# Shaping a nanobody for a cellobiose-specific IIB component

How does a binder grip a surface that mixes acidic side chains with exposed aromatic rings? Charged groups need partners to repay the water they lose, while rings need close packing. This is the problem posed by our target, the cellobiose-specific IIB component of a PTS system from Entomoplasmatales.

Target sequence: MKKILLCCSAGFSTSVLVEKMYNWFDDNDIDVRLEAVPLAQVKSIVTEWDMVLIAPQMAYAINEIKALTDKPVAAIPAAIYQNGSGKEVAELAMSLYK

Starting nanobody: QVQLQESGGGLVQPGGSLRLSCAASGRRFSKFGMGWFRQAPGKGREFVASISWDDSSTDYTDSVKGRFTISRDNAKNTMYLQMNNLKPEDTATYYCARGLFSRPTPDEEEYGHWGQGTQVTVSS

This is the structural model for those sequences.
């Protein structure tokens, strides 16, 4: 099971992205666990996760987050985040895993 | 589409017990936290209990601790609320809710799907 942490502002739009990512992962038979948390919560849980994807609005925090884990950390490109593209964000996650 | 349906409400005497069930339809029940809220007549909706996706973590409002137990059965896509030692102040419409995320939370804004509610009335 792949565990993917999303660092973003909590809210309805983030939950829509998470649902669309789950749809893509389900369609591709990939077992994942997704969680979206604000930056303030990342420090306390990041060690339990296999990667961190950062919403574009939080990209300023990328180096702070990289200091908290040896796992992949990447900012989601604004274009695919803005479109709410669950497929493209899920594919980004898979490109980082391995 | 996620749909949630509560059952198990009713009329009970003080000190009695009820078990509420929340049946979920749709995909990925086991990926999300779940919660129970309640609303008494003339009051706002208040948090009762929540449970993580894997039942490893729970949270309760203080007035129900030791009396209510939240649980889930992911194989049956069902959440439960066992209510013991019921009191008149527990009288309310009880709502189940599916979280936006996997963690338990008392925060109503972190729930994206709600049932229609089931009435619990505690009176002598």
């Amino acid at each position: 099971m792949k565990k993917i942490l999303l660092c973003c502002s909590a809210g309805f739009s983030t939950s829509v992205l998470v649902e669309k990512m789950y749809n893509w992962f389900d369609d591709n038979d990939i077992d994942v666990r997704l969680e979206a948390v604000p930056l303030a919560q990342v420090k306390s849980i990041v060690t339990e996760w296999d990667m961190v994807l950062i919403a574009p609005q939080m990209a300023y925090a990328i180096n702070e987050i990289k200091a908290l884990t040896d796992k992949p950390v990447a900012a989601i490109p604004a274009a695919i985040y803005q479109n709410g593209s669950g497929k493209e964000v899920a594919e980004l996650a898979m490109s980082l895993y391995k | 589409q996620v749909q949630l349906q509560e059952s198990g409400g009713g009329l009970v005497q003080p000190g009695g017990s009820l078990r509420l069930s929340c049946a979920a339809s749709g995909r990925r029940f086991s990926k999300f936290g779940m919660g129970w809220f309640r609303q008494a007549p003339g009051k706002g909706r208040e948090f009762v209990a929540s449970i993580s996706w894997d039942d490893s973590s729970t949270d309760y409002t203080d007035s129900v601790k030791g009396r209510f137990t939240i649980s889930r059965d992911n194989a049956k896509n069902t959440m439960y609320l066992q209510m013991n030692n019921l009191k008149p102040e527990d009288t309310a419409t009880y709502y189940c809710a599916r979280g936006l995320f996997s963690r338990p939370t008392p925060d109503e804004e972190e729930y994206g799907h709600w049932g229609q509610g089931t009435q619990v009335t505690v009176s002598s």

Every structure and outcome here is a computed prediction, untested by experiment. Numbering runs sequentially along each chain rather than by an antibody scheme. Each mutant is compared with the parent sequence, the best design so far, and all edits are in the binder.

## 1. Positions 101 and 103

What follows from F to L at position 101 and R to D at 103?

Prediction: Affinity falls sharply. In the parent's CDR3, F101 packs against target A36, and R103 pairs with target E35 and hydrogen-bonds to the A36 backbone. The mutant cannot be placed reliably; a lost ring and an acid near E35 may both contribute.

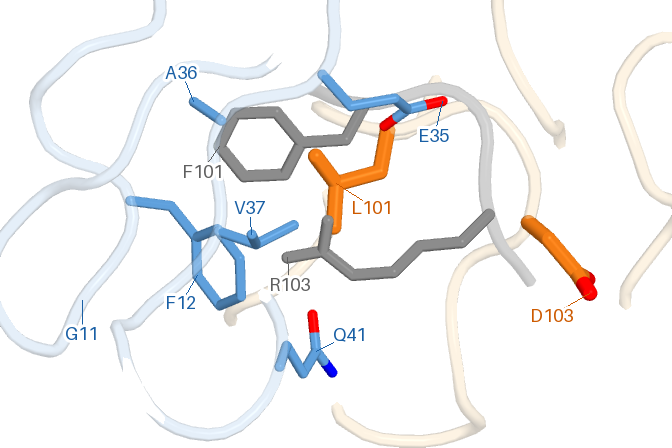
F to L at position 101 and R to D at 103 near target E35 and A36, with old side chains gray, new ones orange and target residues blue. The close-ups each come from a single predicted structure, whose polar contacts are dashed; the text counts only contacts that most of the models share.

## 2. Positions 27 and 30

How does CDR1 take R to T at position 27 and S to P at 30?

Prediction: The calculation strongly disfavors them. R27 lies against target D26, and the S30 backbone hydrogen-bonds to target R33. Threonine is shorter and proline restricts the backbone, which may explain the uncertain pose.

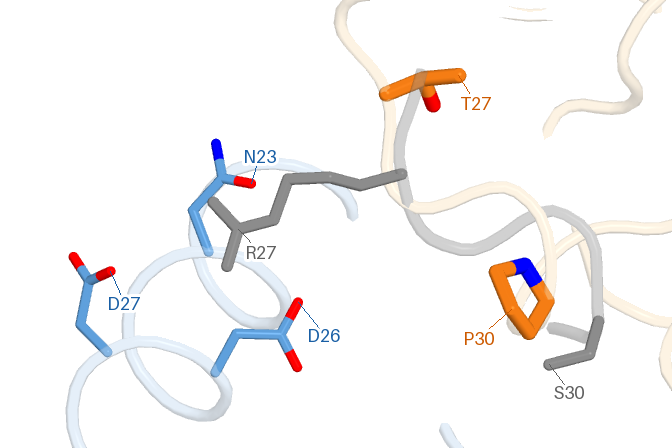
R to T at position 27 and S to P at 30, with target N23, D26 and D27.

## 3. Positions 27 and 101

What about R to N at position 27 with F to Y at 101?

Prediction: The mutant comes out behind, without a dependable pose. Asparagine offers target D26 no positive charge, and tyrosine brings a hydroxyl to the ring against target A36. Either could be responsible.

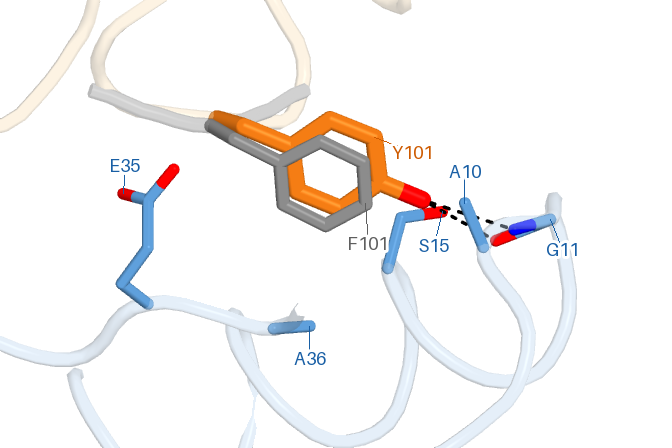
F to Y at position 101, with target A10, S15 and A36.

## 4. Positions 101 and 103

Suppose we make F to K at position 101 and R to S at 103?

Prediction: Binding is expected to weaken, and the binder's placement is unclear. Lysine may poorly imitate the ring's packing on target A36, while serine cannot form a salt bridge with target E35.

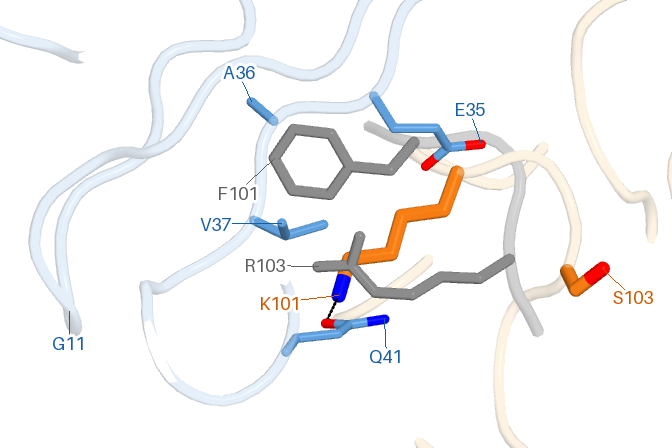
F to K at position 101 and R to S at 103, with target E35 and A36.

## 5. Positions 30 and 103

What if a charge moves, through S to R at position 30 and R to M at 103?

Prediction: Affinity falls. Methionine gives up the pairing with target E35, and the new arginine may be repelled by target R33. With no settled pose, this remains inference.

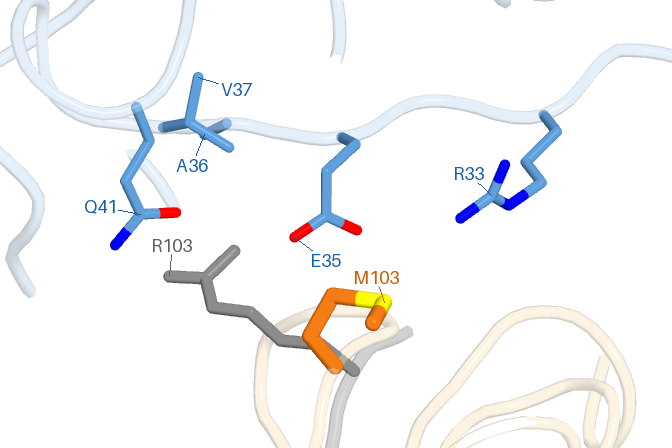
R to M at position 103, with target R33, E35 and A36.

## 6. Positions 32 and 101

How do F to I at position 32 and F to Y at 101 fare?

Prediction: They come out far behind. The parent's rings pack on target Y22 and A36, respectively. Branched isoleucine may fit Y22 poorly, but the mutant yields no trustworthy structure to show it.

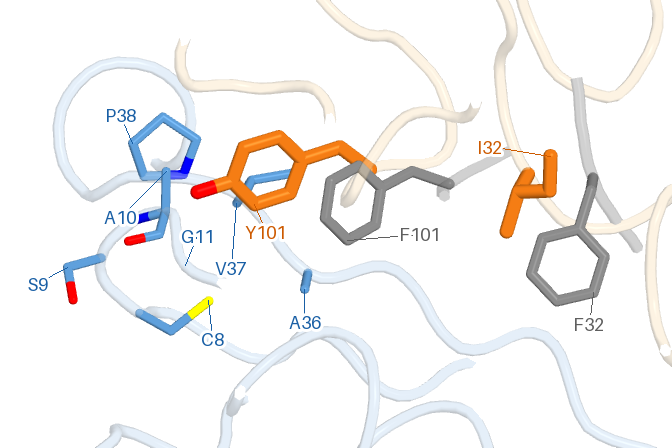
F to I at position 32 and F to Y at 101, with target A10, G11 and A36.

## 7. Positions 28 and 32

What happens with R to I at position 28 and F to M at 32?

Prediction: The mutant binds more weakly in the calculation, and its pose is unresolved. R28 forms salt bridges with target E19 and D26, hydrogen-bonds to N23 and, like binder F32, packs on Y22. Isoleucine's side chain can make none of those polar contacts.

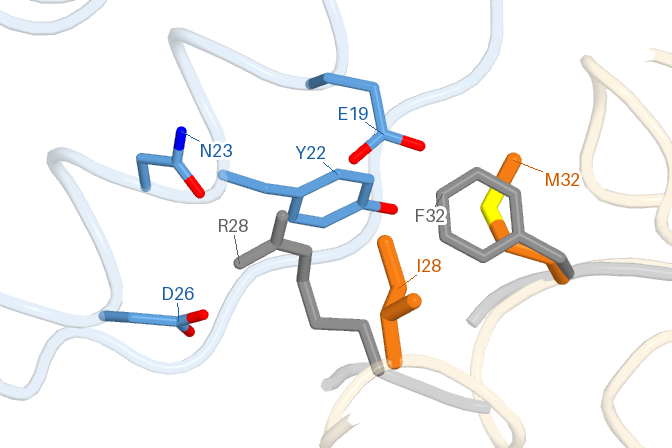
R to I at position 28 and F to M at 32, laid onto the parent's pose beside target E19, Y22, N23 and D26.

## 8. Positions 27, 100 and 101

What of R to L at position 27, L to F at 100 and F to E at 101?

Prediction: Affinity drops steeply, and no reliable pose emerges. These positions pack on target D26, S15 and A36, respectively. Putting a charge in the ring's place is one plausible cost.

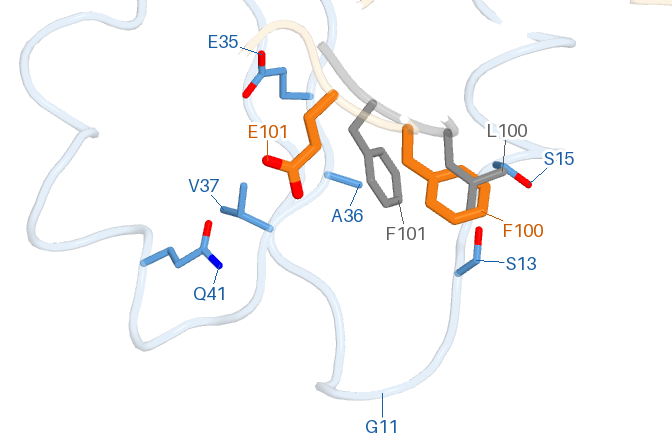
L to F at position 100 and F to E at 101, with target S15, E35 and A36.

## 9. Positions 28 and 103

What do R to Q at position 28 and R to N at 103 bring?

Prediction: The mutant is predicted to bind much more tightly and becomes the parent sequence. Q28 packs on target E19 and Y22 and hydrogen-bonds to N23 and D26, whereas N103 has no stable contact.

The pose shifts: binder F32 trades target Y22 for E19, binder L100 reaches target G11, and binder K31 releases target D31 and V32. Both arginines' salt bridges prove dispensable here. Glutamine's amide may suit this polar helix face, though neither edit is tested alone.

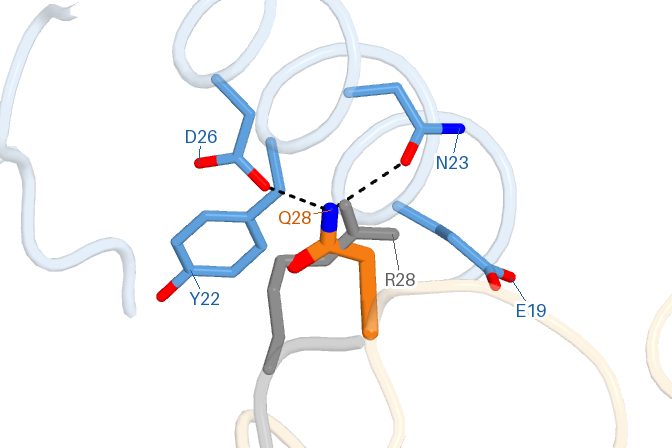
R to Q at position 28, with target E19, Y22, N23 and D26.

## 10. Positions 32 and 98

Where do F to V at position 32 and R to G at 98 lead?

Prediction: The calculation heavily disfavors the pair and finds no clear pose. F32 packs on target V18 and E19, and R98 forms a salt bridge with E19. Shrinking both probably leaves that acid poorly partnered.

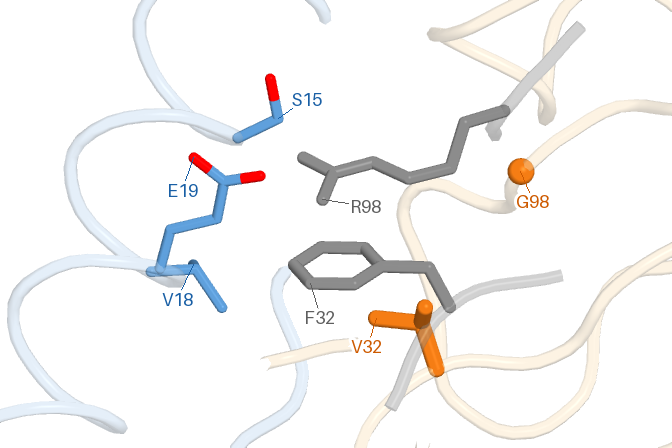
F to V at position 32 and R to G at 98, with target S15, V18 and E19.

## 11. Positions 57 and 112

What is the effect of S to E at position 57 and G to N at 112?

Prediction: They are expected to reduce affinity. Position 57 has no lasting contact either way. G112 only grazes target F12, whereas N112 hydrogen-bonds to target E19. Binder H113 also bonds to E19 but loses its packing on F12. These exchanges do not clearly explain the decline.

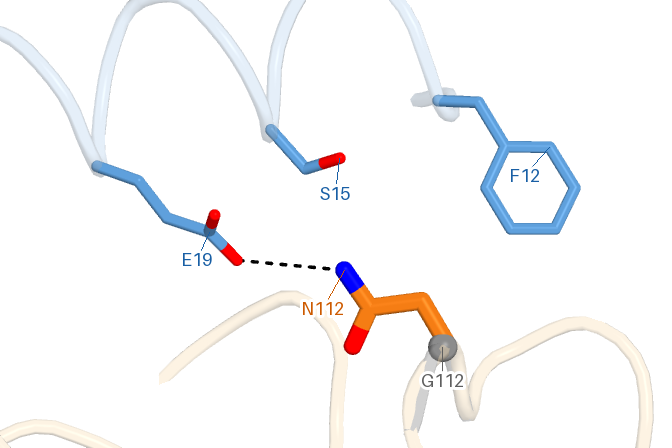
G to N at position 112, with the parent laid onto the new pose beside target F12, S15 and E19.

## 12. Positions 27 and 101

How about R to I at position 27 and F to I at 101?

Prediction: This mutant lands far behind, with its placement in doubt. R27 now pairs with target D27 and packs on N23, while F101 covers target A10 and A36. Isoleucine supplies neither the charge nor the flat face, and both may matter.

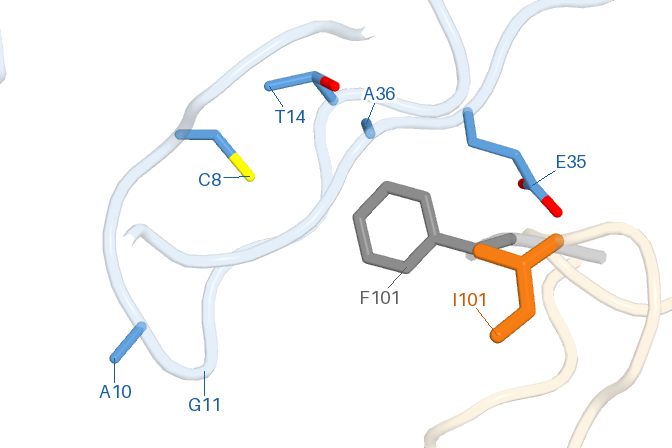
F to I at position 101, with target A10, G11 and A36.

## 13. Positions 32, 104 and 110

What comes of F to Y at position 32, P to V at 104 and E to Q at 110?

Prediction: Affinity rises, and all three edits carry forward. Y32 packs on target Y22, where F32 lay against V18 and E19. Binder K31 regains its salt bridge to target D31 and its hydrogen bond to the V32 backbone. Positions 104 and 110 make no persistent contact, so ring packing is a tempting explanation, though they could act through loop shape.

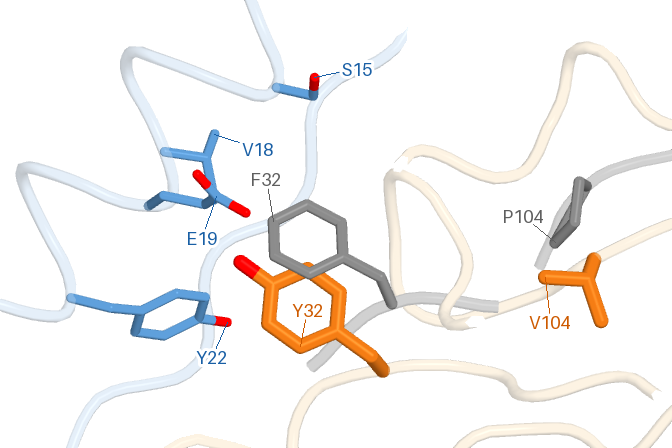
F to Y at position 32 and P to V at 104, with target V18, E19 and Y22.

## 14. Positions 105 and 112

What do we get from T to D at position 105 and G to N at 112?

Prediction: Affinity is essentially unchanged, and the parent stays. Position 105 holds no target contact before or after, and N112 merely brushes target F12 and S15, adding little to glycine's faint contact.

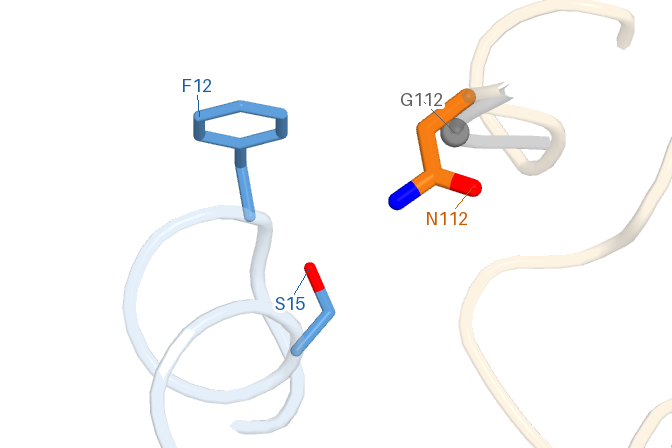
G to N at position 112, with target F12 and S15.

## 15. Positions 101 and 102

How does CDR3 respond to F to E at position 101 and S to T at 102?

Prediction: Much weaker binding is expected, with no convincing pose. F101 now spans target A10, T14, S15, V18 and A36, a patch with no positive charge for glutamate. S102 hydrogen-bonds to target R33 and E35, where threonine's methyl group might crowd it.

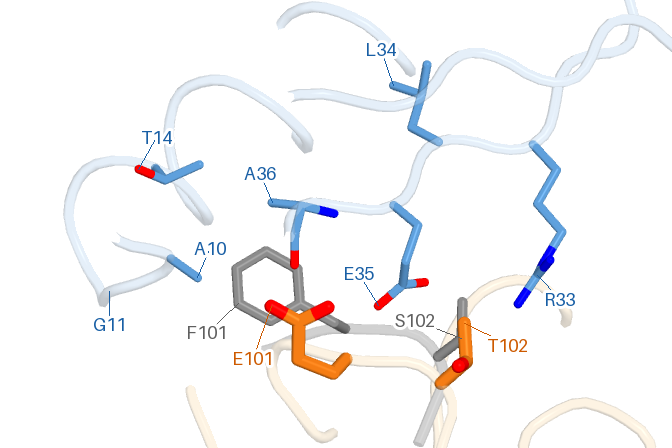
F to E at position 101 and S to T at 102, laid onto the parent's pose beside target A10, T14, R33 and E35.

## 16. Positions 55 and 57

In CDR2, what about D to G at position 55 and S to E at 57?

Prediction: The calculation favors this mutant, which becomes the parent sequence. Neither position holds a target contact before or after. Elsewhere, binder R27 switches its salt bridge from target D27 to D29, and binder S102 loses its bond to target R33. The contacts leave the gain unexplained.

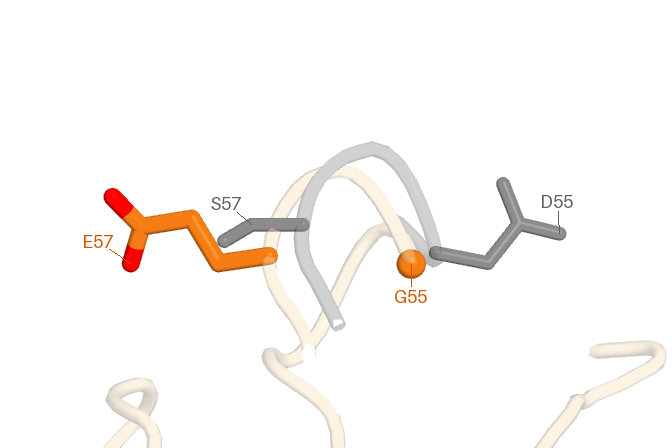
D to G at position 55 and S to E at 57, with no target residue near enough to draw.

## 17. Positions 27, 100 and 102

What results from R to G at position 27, L to R at 100 and S to T at 102?

Prediction: Affinity falls greatly, and the pose becomes uncertain. R27 engages target D26 and D29, L100 packs on target F12 and S15, and S102 hydrogen-bonds to target E35. Removing one arginine's contacts and putting another on a packing surface could both hurt.

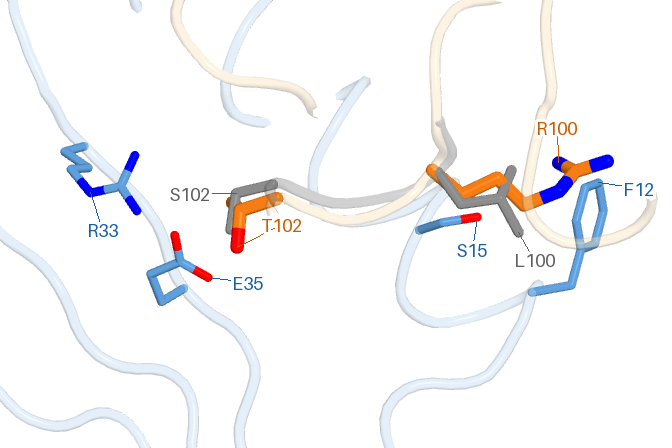
L to R at position 100 and S to T at 102, laid onto the parent's pose beside target F12, S15 and E35.

## What the predictions favor

Mutant 16 is the best design overall, combining the edits of mutants 9, 13 and 16. Its modelled interface is confident, and it is predicted to bind much more tightly than the start.

Final sequence: QVQLQESGGGLVQPGGSLRLSCAASGRQFSKYGMGWFRQAPGKGREFVASISWDGSETDYTDSVKGRFTISRDNAKNTMYLQMNNLKPEDTATYYCARGLFSNVTPDEEQYGHWGQGTQVTVSS

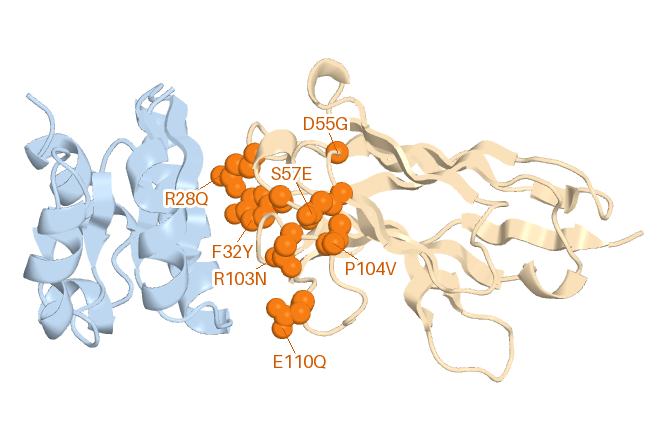
The final complex, with the target pale blue, the binder pale orange and side chains that differ from the start as orange spheres.

In CDR1, the predictions favor arginine at 27 for target D26 and D29, glutamine at 28 for N23 and D26, lysine at 31 for D31, and tyrosine at 32 against Y22. Binder W53, never varied, packs on target R33.

In CDR3, they favor leucine at 100 against target F12 and S15, phenylalanine at 101 over A10, G11, T14 and S15, and serine at 102 for E35. Binder R98 and H113 partner target E19, while position 103 can do without a charge.

Because edits always come in groups, individual blame is uncertain. Still, every mutant that replaces binder R27 or F101, removes the ring at 32, or puts threonine at 102 comes out behind in the prediction, so these are the changes to avoid.